# Designing a minibinder for ribonuclease P protein

A surface that mixes positive charge with exposed hydrocarbon poses a chemical problem: a binder must cover the oily patches without stranding charged or hydrogen-bonding groups away from water. The protein component of ribonuclease P from Coprothermobacter offers such a surface, with arginines and lysines surrounding a β-sheet. All structures and effects here come from computer prediction, and real binding may differ.

Target sequence: MRRSLRLQGKKNFSRVYKEGSVVRSDYVVVYFLPASEQRVAVVVSKRFGNAVRRNRIRRLLLEAWQENHDHLPSGYYIILPRSSLLSVEENVWRSKVKELFHEWQWASGKNSPHCSAVL

Starting binder sequence: SQEEEDRAQIEEYVAMLSEAQEAGDEEEMGEIVAMMLLEFPQYAEEIAEAIAPYGYEAEFMQVPQ

The predicted pose of the binder on its target:
Amino acid sequence: MRRSLRLQGKKNFSRVYKEGSVVRSDYVVVYFLPASEQRVAVVVSKRFGNAVRRNRIRRLLLEAWQENHDHLPSGYYIILPRSSLLSVEENVWRSKVKELFHEWQWASGKNSPHCSAVL
Amino acid sequence: SQEEEDRAQIEEYVAMLSEAQEAGDEEEMGEIVAMMLLEFPQYAEEIAEAIAPYGYEAEFMQVPQ
């Protein structure tokens, strides 16, 4: 039961929460940490289906990121699908994820409220 | 050493991941995994192995030139 207090303590001192961004949208959560390199990882749990389905989700999330990488700030990106992704057709969540990366500066809250930018 | 401290922190994250799984808190599990990967990118392969028992697969990609 004390794990949530330990996690909150790590967040208080973490570069991720001090210098980075967390963007939550309808279908993904994206963690970002500024760095001199661009790196991306997609993290998919087994609850998203069999290996074929998980691999497809992973590839499509990477594609959405790659289409926008020239405009994205340098750093590390961790992309995690949310359960809601499974409740809509693929074209719906793909479109929204592409929109999130296209509008990354706005979604990450540099010029507008971060939590109000549901994509 | 720094390596010993880093490994101890990763082990603490994995213990927290185990506790989050027991609690059924999938959002917290994902957050723990993301924090490990971002704080310790130099240990990405070790982290990938450590999170696999919890049902996660992580794939890193470098930006093509």

The 65-residue binder lays its second helix across the target's sheet and pairs its own strand with the sheet's edge. Each round mutates the parent, the best design so far, and is judged against it. Mutated residues always belong to the binder.

## The helices

Round 1 changes Tyr54 to Asn in the third helix, giving a predicted gain. Neither side chain touches the target consistently. Elsewhere, binder Glu12 gains a salt bridge to target Arg6, and binder Glu19 loses contact with target Arg3. These distant shifts do not clearly explain the gain. Asn54 is carried forward.

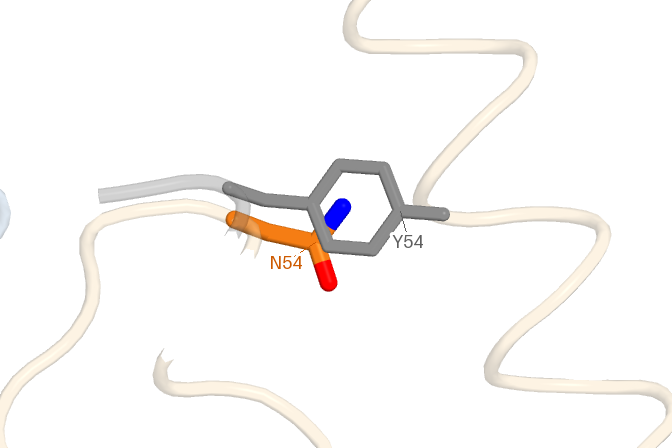
Tyr54 to Asn, with the old side chain gray and the new one orange; target residues, blue in these close-ups, are too distant to appear. Each close-up shows one of several predicted models, with close polar atoms joined by dashes; some don't hold up in repeat predictions, and the text doesn't count them.

In round 2, Leu37 to Gln in the second helix is computed to be strongly unfavorable. Leucine rests against Ile78 of the target's sheet, whereas the variant has no reliable placement. A polar amide probably suits this oily patch poorly.

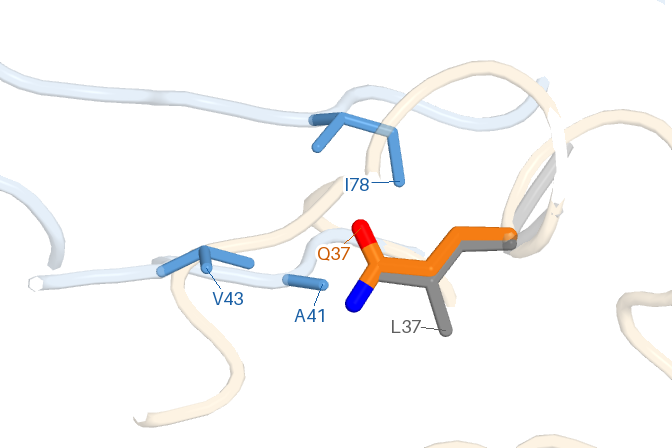
Leu37 to Gln, overlaid on the parent's pose, with target Ala41, Val43 and Ile78.

Ala34 to Ile, in round 3, brings a large predicted loss. Isoleucine keeps alanine's contacts with target Tyr31 and Ile78 and also reaches Leu80, but binder Glu12, Glu31 and Glu59 lose contacts. The extra bulk may prevent the helix from seating closely.

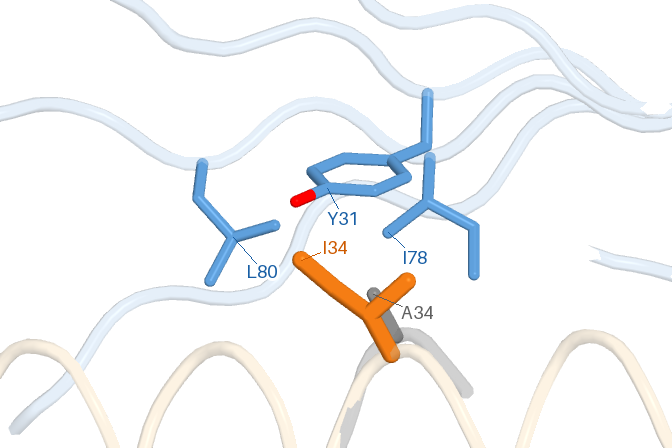
Ala34 to Ile, with target Tyr31, Ile78 and Leu80.

## The strand and its neighbors

Round 4 combines Ile32 to Ala with Glu57 to Asp, and the predicted loss is large. In the second helix, alanine gives up isoleucine's contact with target Leu7. On the strand, aspartate retains the backbone hydrogen bond to target Val44 and the salt bridge to Arg54, but loses the bridge to Arg58, plausibly because it is shorter. Either mutation could be responsible.

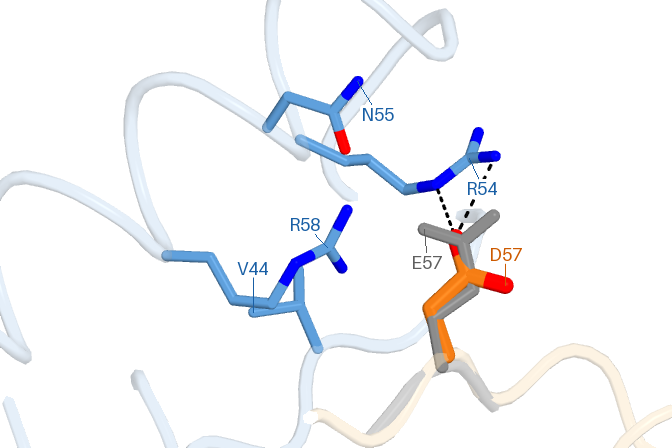
Glu57 to Asp, with target Val44, Arg54, Asn55 and Arg58.

Further along the strand, round 5's Met61 to Asn is computed to be highly unfavorable. Methionine lies against target Val40, Leu62, Trp65 and Gln66, and its backbone bonds to Val40. Asparagine keeps only the Leu62 contact. The long nonpolar side chain may therefore help hold the backbone pairing in place.

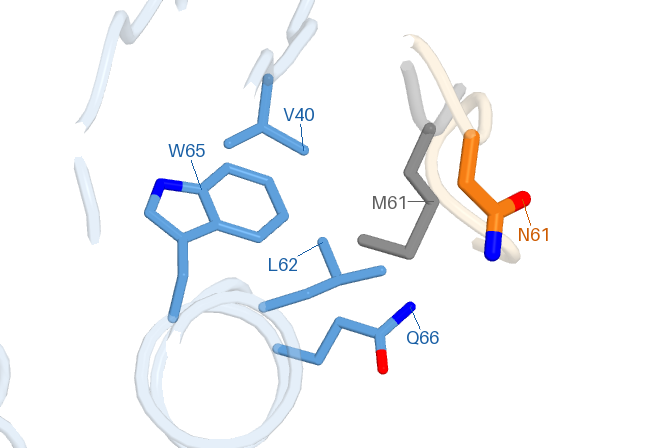
Met61 to Asn, with target Val40, Leu62, Trp65 and Gln66.

Round 6 makes Gly55 to Ala, in the loop before the strand, at a large predicted loss. Glycine forms a backbone hydrogen bond with target Lys46; with alanine, the complex cannot be modelled with confidence. The turn may need a backbone shape that glycine adopts more easily.

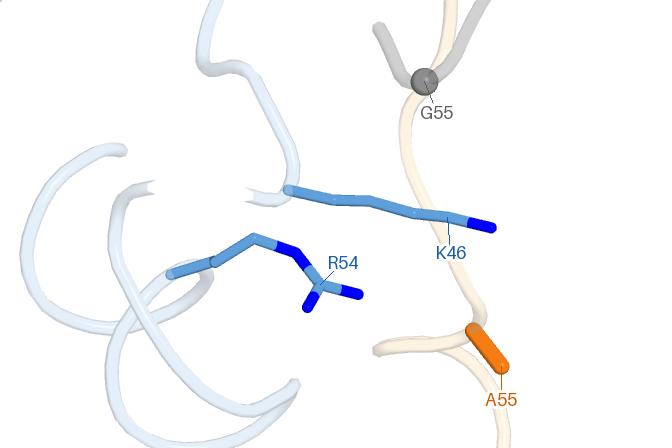
Gly55 to Ala, overlaid on the parent's pose, with target Lys46 and Arg54.

Tyr56 to Arg, in round 7, is computed to be very unfavorable. Tyrosine covers target Val43 and Ser45 at the start of the binder's strand, and the variant finds no dependable position. Arginine removes the ring and adds positive charge near a basic surface, both plausible costs.

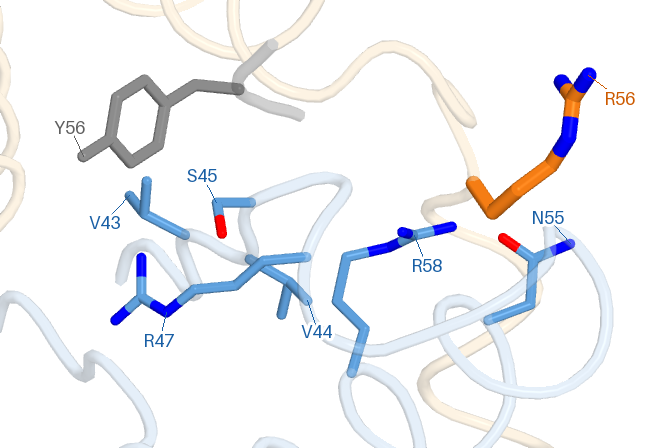
Tyr56 to Arg, overlaid on the parent's pose, with target Val43, Ser45, Arg47 and neighbors.

## The sheet face and its margins

Round 8 pairs Glu12 to Gln with Leu38 to Glu, for a large predicted loss. In the parent's first helix, Glu12 forms salt bridges with target Arg6 and Lys10. In the second, Leu38 nestles among target Val16, Tyr31, Leu33, Tyr76 and Ile78. The variant's placement is uncertain. Burying a carboxylate is a likely penalty, although neutralizing Glu12 may contribute.

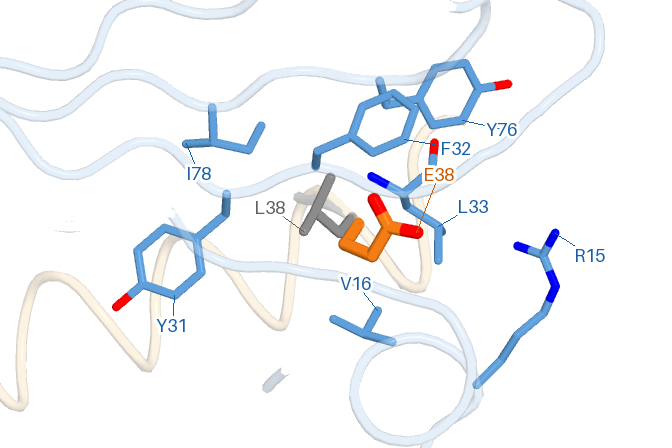
Leu38 to Glu, overlaid on the parent's pose, with target Val16, Tyr31, Leu33, Tyr76, Ile78 and neighbors.

With Met35 to Ala in round 9, the prediction is essentially unchanged. Methionine reaches from the second helix to target Lys11, while alanine has no lasting contact. That interaction seems dispensable, but without a gain the parent keeps Met35.

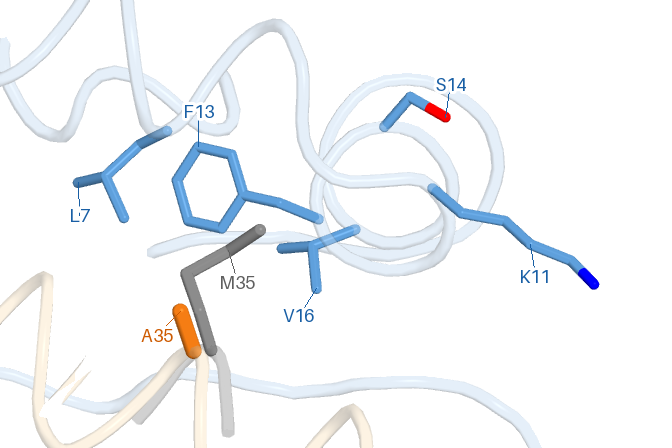
Met35 to Ala, with target Leu7, Lys11, Phe13, Ser14 and Val16.

Round 10, Phe60 to Leu on the strand, is computed to be neutral. Both side chains touch target Ala41, suggesting that hydrocarbon suffices here without an aromatic ring. Phe60 stays.

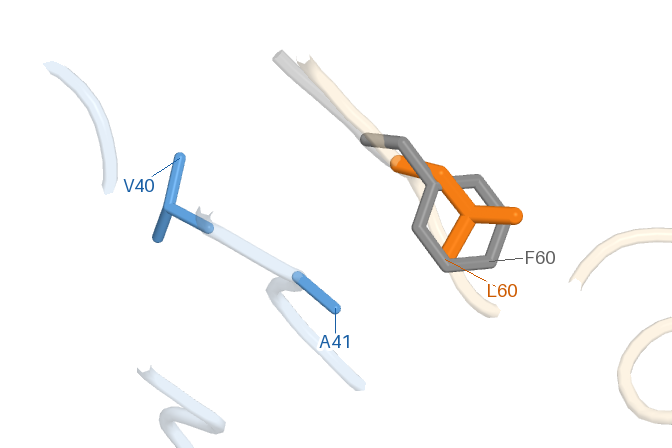
Phe60 to Leu, with target Val40 and Ala41.

A large predicted loss follows Leu38 to Arg in round 11. Leucine's fit among the target's nonpolar and aromatic residues gives way to an unreliable arrangement. This mutation stands alone and, read alongside round 8, suggests that the pocket disfavors charge of either sign.

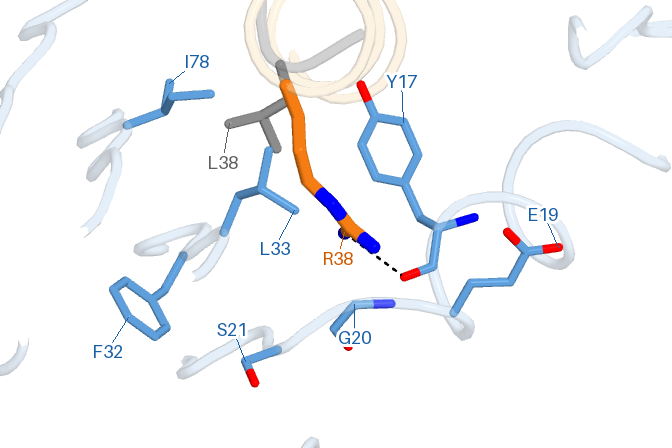
Leu38 to Arg, with target Tyr17, Phe32, Leu33, Ile78 and neighbors.

## The flanks and center of the interface

In round 12, Glu28 to Tyr together with Val63 to Ser is computed to be favorable. In the second helix, glutamate contacts target Leu7 and forms a salt bridge with Arg3; tyrosine only grazes them. Just beyond the strand, serine exchanges valine's contacts with target Gln38, Trp65 and His69 for a backbone hydrogen bond to Gln38. Extending the strand pairing could explain the gain, but neither mutation is tested alone. Both enter the parent.

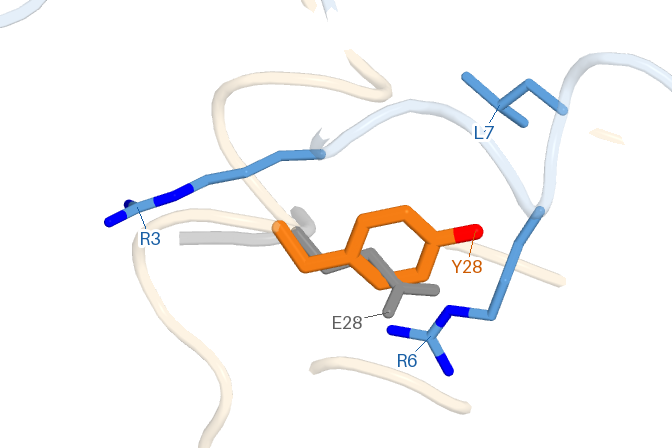
Glu28 to Tyr, with target Arg3, Arg6 and Leu7.

Round 13 introduces Ala34 to Thr and Leu37 to Tyr, producing a large predicted loss. Threonine still touches target Tyr31 and Ile78, but tyrosine loses leucine's contact with Ile78. The binder shifts, bringing its Glu31 and Met35 against target Phe13 and breaking salt bridges to target Lys10 and Arg82. Crowding by either larger residue could displace the helix.

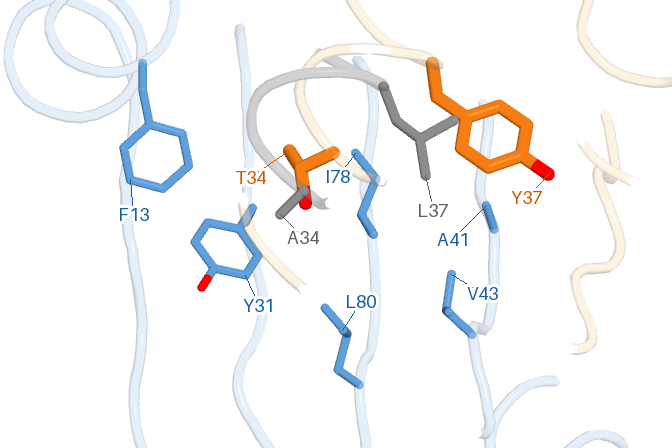
Ala34 to Thr and Leu37 to Tyr, with target Tyr31, Val43, Ile78 and neighbors.

The strand mutations of round 14, Glu57 to Ala and Ala58 to Val, are computed to be strongly unfavorable. Ala57 preserves the backbone bond to target Val44 but cannot form salt bridges to Arg54 and Arg58. Val58 meets target Val43 more fully than alanine does. The lost charge pairing is a plausible cause, though valine's bulk could also matter.

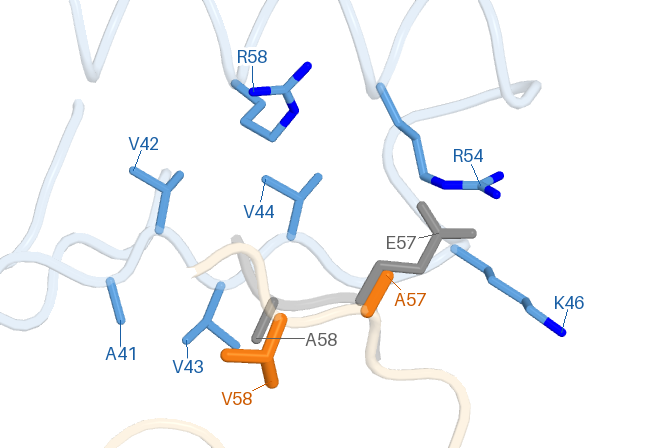
Glu57 to Ala and Ala58 to Val, with target Val43, Val44, Arg54, Arg58 and neighbors.

Round 15 tests Glu26 to His and Gly30 to Met early in the second helix, with little predicted change. Histidine stays against target Arg47 but loses glutamate's salt bridge to it and hydrogen bond to Ser83. Methionine rests on target Leu80, which glycine only brushes. The effects may cancel, or both may be small. Neither mutation is retained.

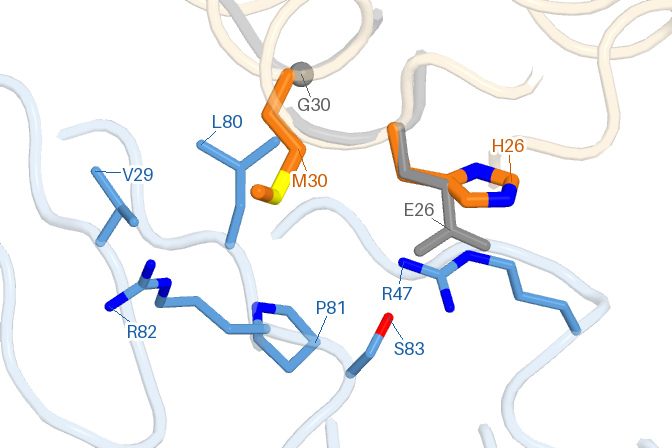
Glu26 to His and Gly30 to Met, with target Arg47, Leu80, Ser83 and neighbors.

Ala34 to Arg plus Glu57 to Arg, in round 16, gives a large predicted loss. No trustworthy complex emerges. One arginine replaces a small residue facing target Tyr31 and Ile78; the other replaces the acidic partner of target Arg54 and Arg58. Crowding and charge repulsion are both plausible and cannot be separated here.

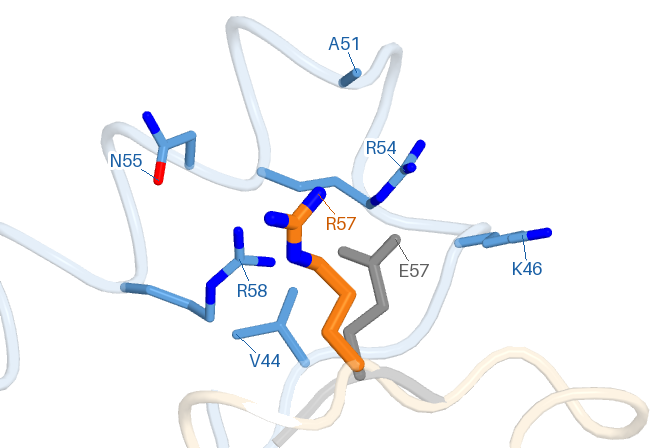
Glu57 to Arg, overlaid on the parent's pose, with target Arg54, Arg58 and neighbors.

Round 17 combines Glu31 to Tyr with Pro64 to Val and is computed to be highly unfavorable. The new tyrosine in the second helix keeps glutamate's contact with target Tyr31 and adds Phe13 and Tyr17. In the tail, valine loses proline's faint contacts with target Gln66 and His69. The binder moves, and its Met35 leaves target Val16. The ring may force this shift, or losing proline may loosen the tail.

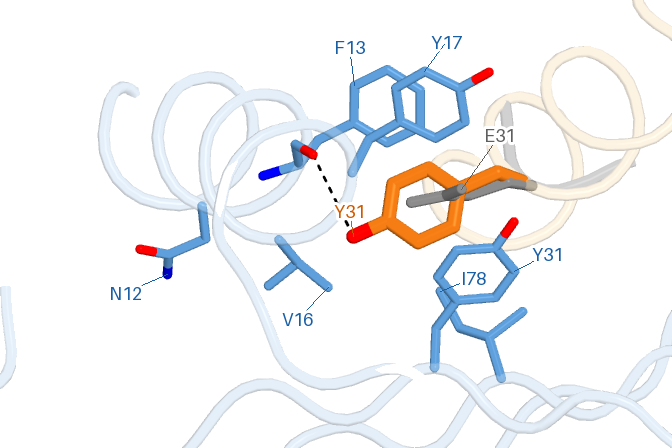
Glu31 to Tyr, with the parent overlaid on the new pose, beside target Phe13, Tyr17, Tyr31 and neighbors.

## What the target asks of a binder

The best design comes from round 12 and carries Tyr54 to Asn, Glu28 to Tyr and Val63 to Ser. It is a predicted gain over the start, with a confidently modelled interface.

Final binder sequence: SQEEEDRAQIEEYVAMLSEAQEAGDEEYMGEIVAMMLLEFPQYAEEIAEAIAPNGYEAEFMQSPQ

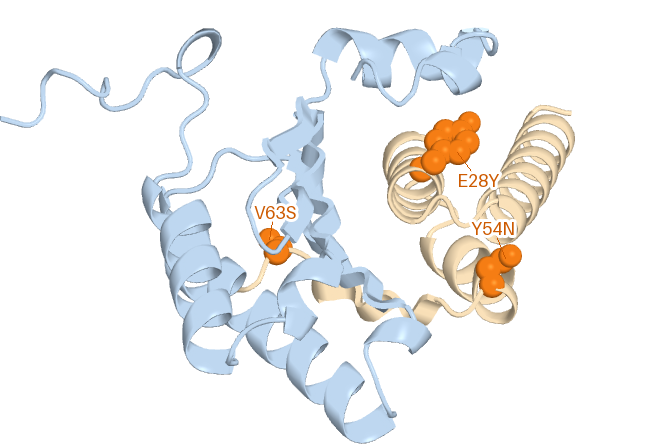
The final complex, with the target pale blue, the binder pale orange and the mutated side chains as orange spheres.

The predictions favor a close-fitting nonpolar helix face over target Tyr31, Leu33, Tyr76 and Ile78, with small Ala34 beside Leu37 and Leu38 on the binder. Along the sheet's edge, they favor backbone pairing from target Lys46 to Gln38, supported by binder Gly55, aromatic Tyr56 and long, nonpolar Met61. Binder Glu57 appears well matched to target Arg54 and Arg58, although it is only ever changed alongside another residue. Binder positions 35 and 60 tolerate the smaller nonpolar residues tried.

The predictions argue against extra bulk at binder position 34, polar replacements at 37 or 61, any charge at 38, a side chain at 55, and arginine at 56. Shortening or removing the acid at 57 is probably best avoided too. Against this target, an added contact seems worth little if it disturbs the seating of the helix or the pairing of the strand.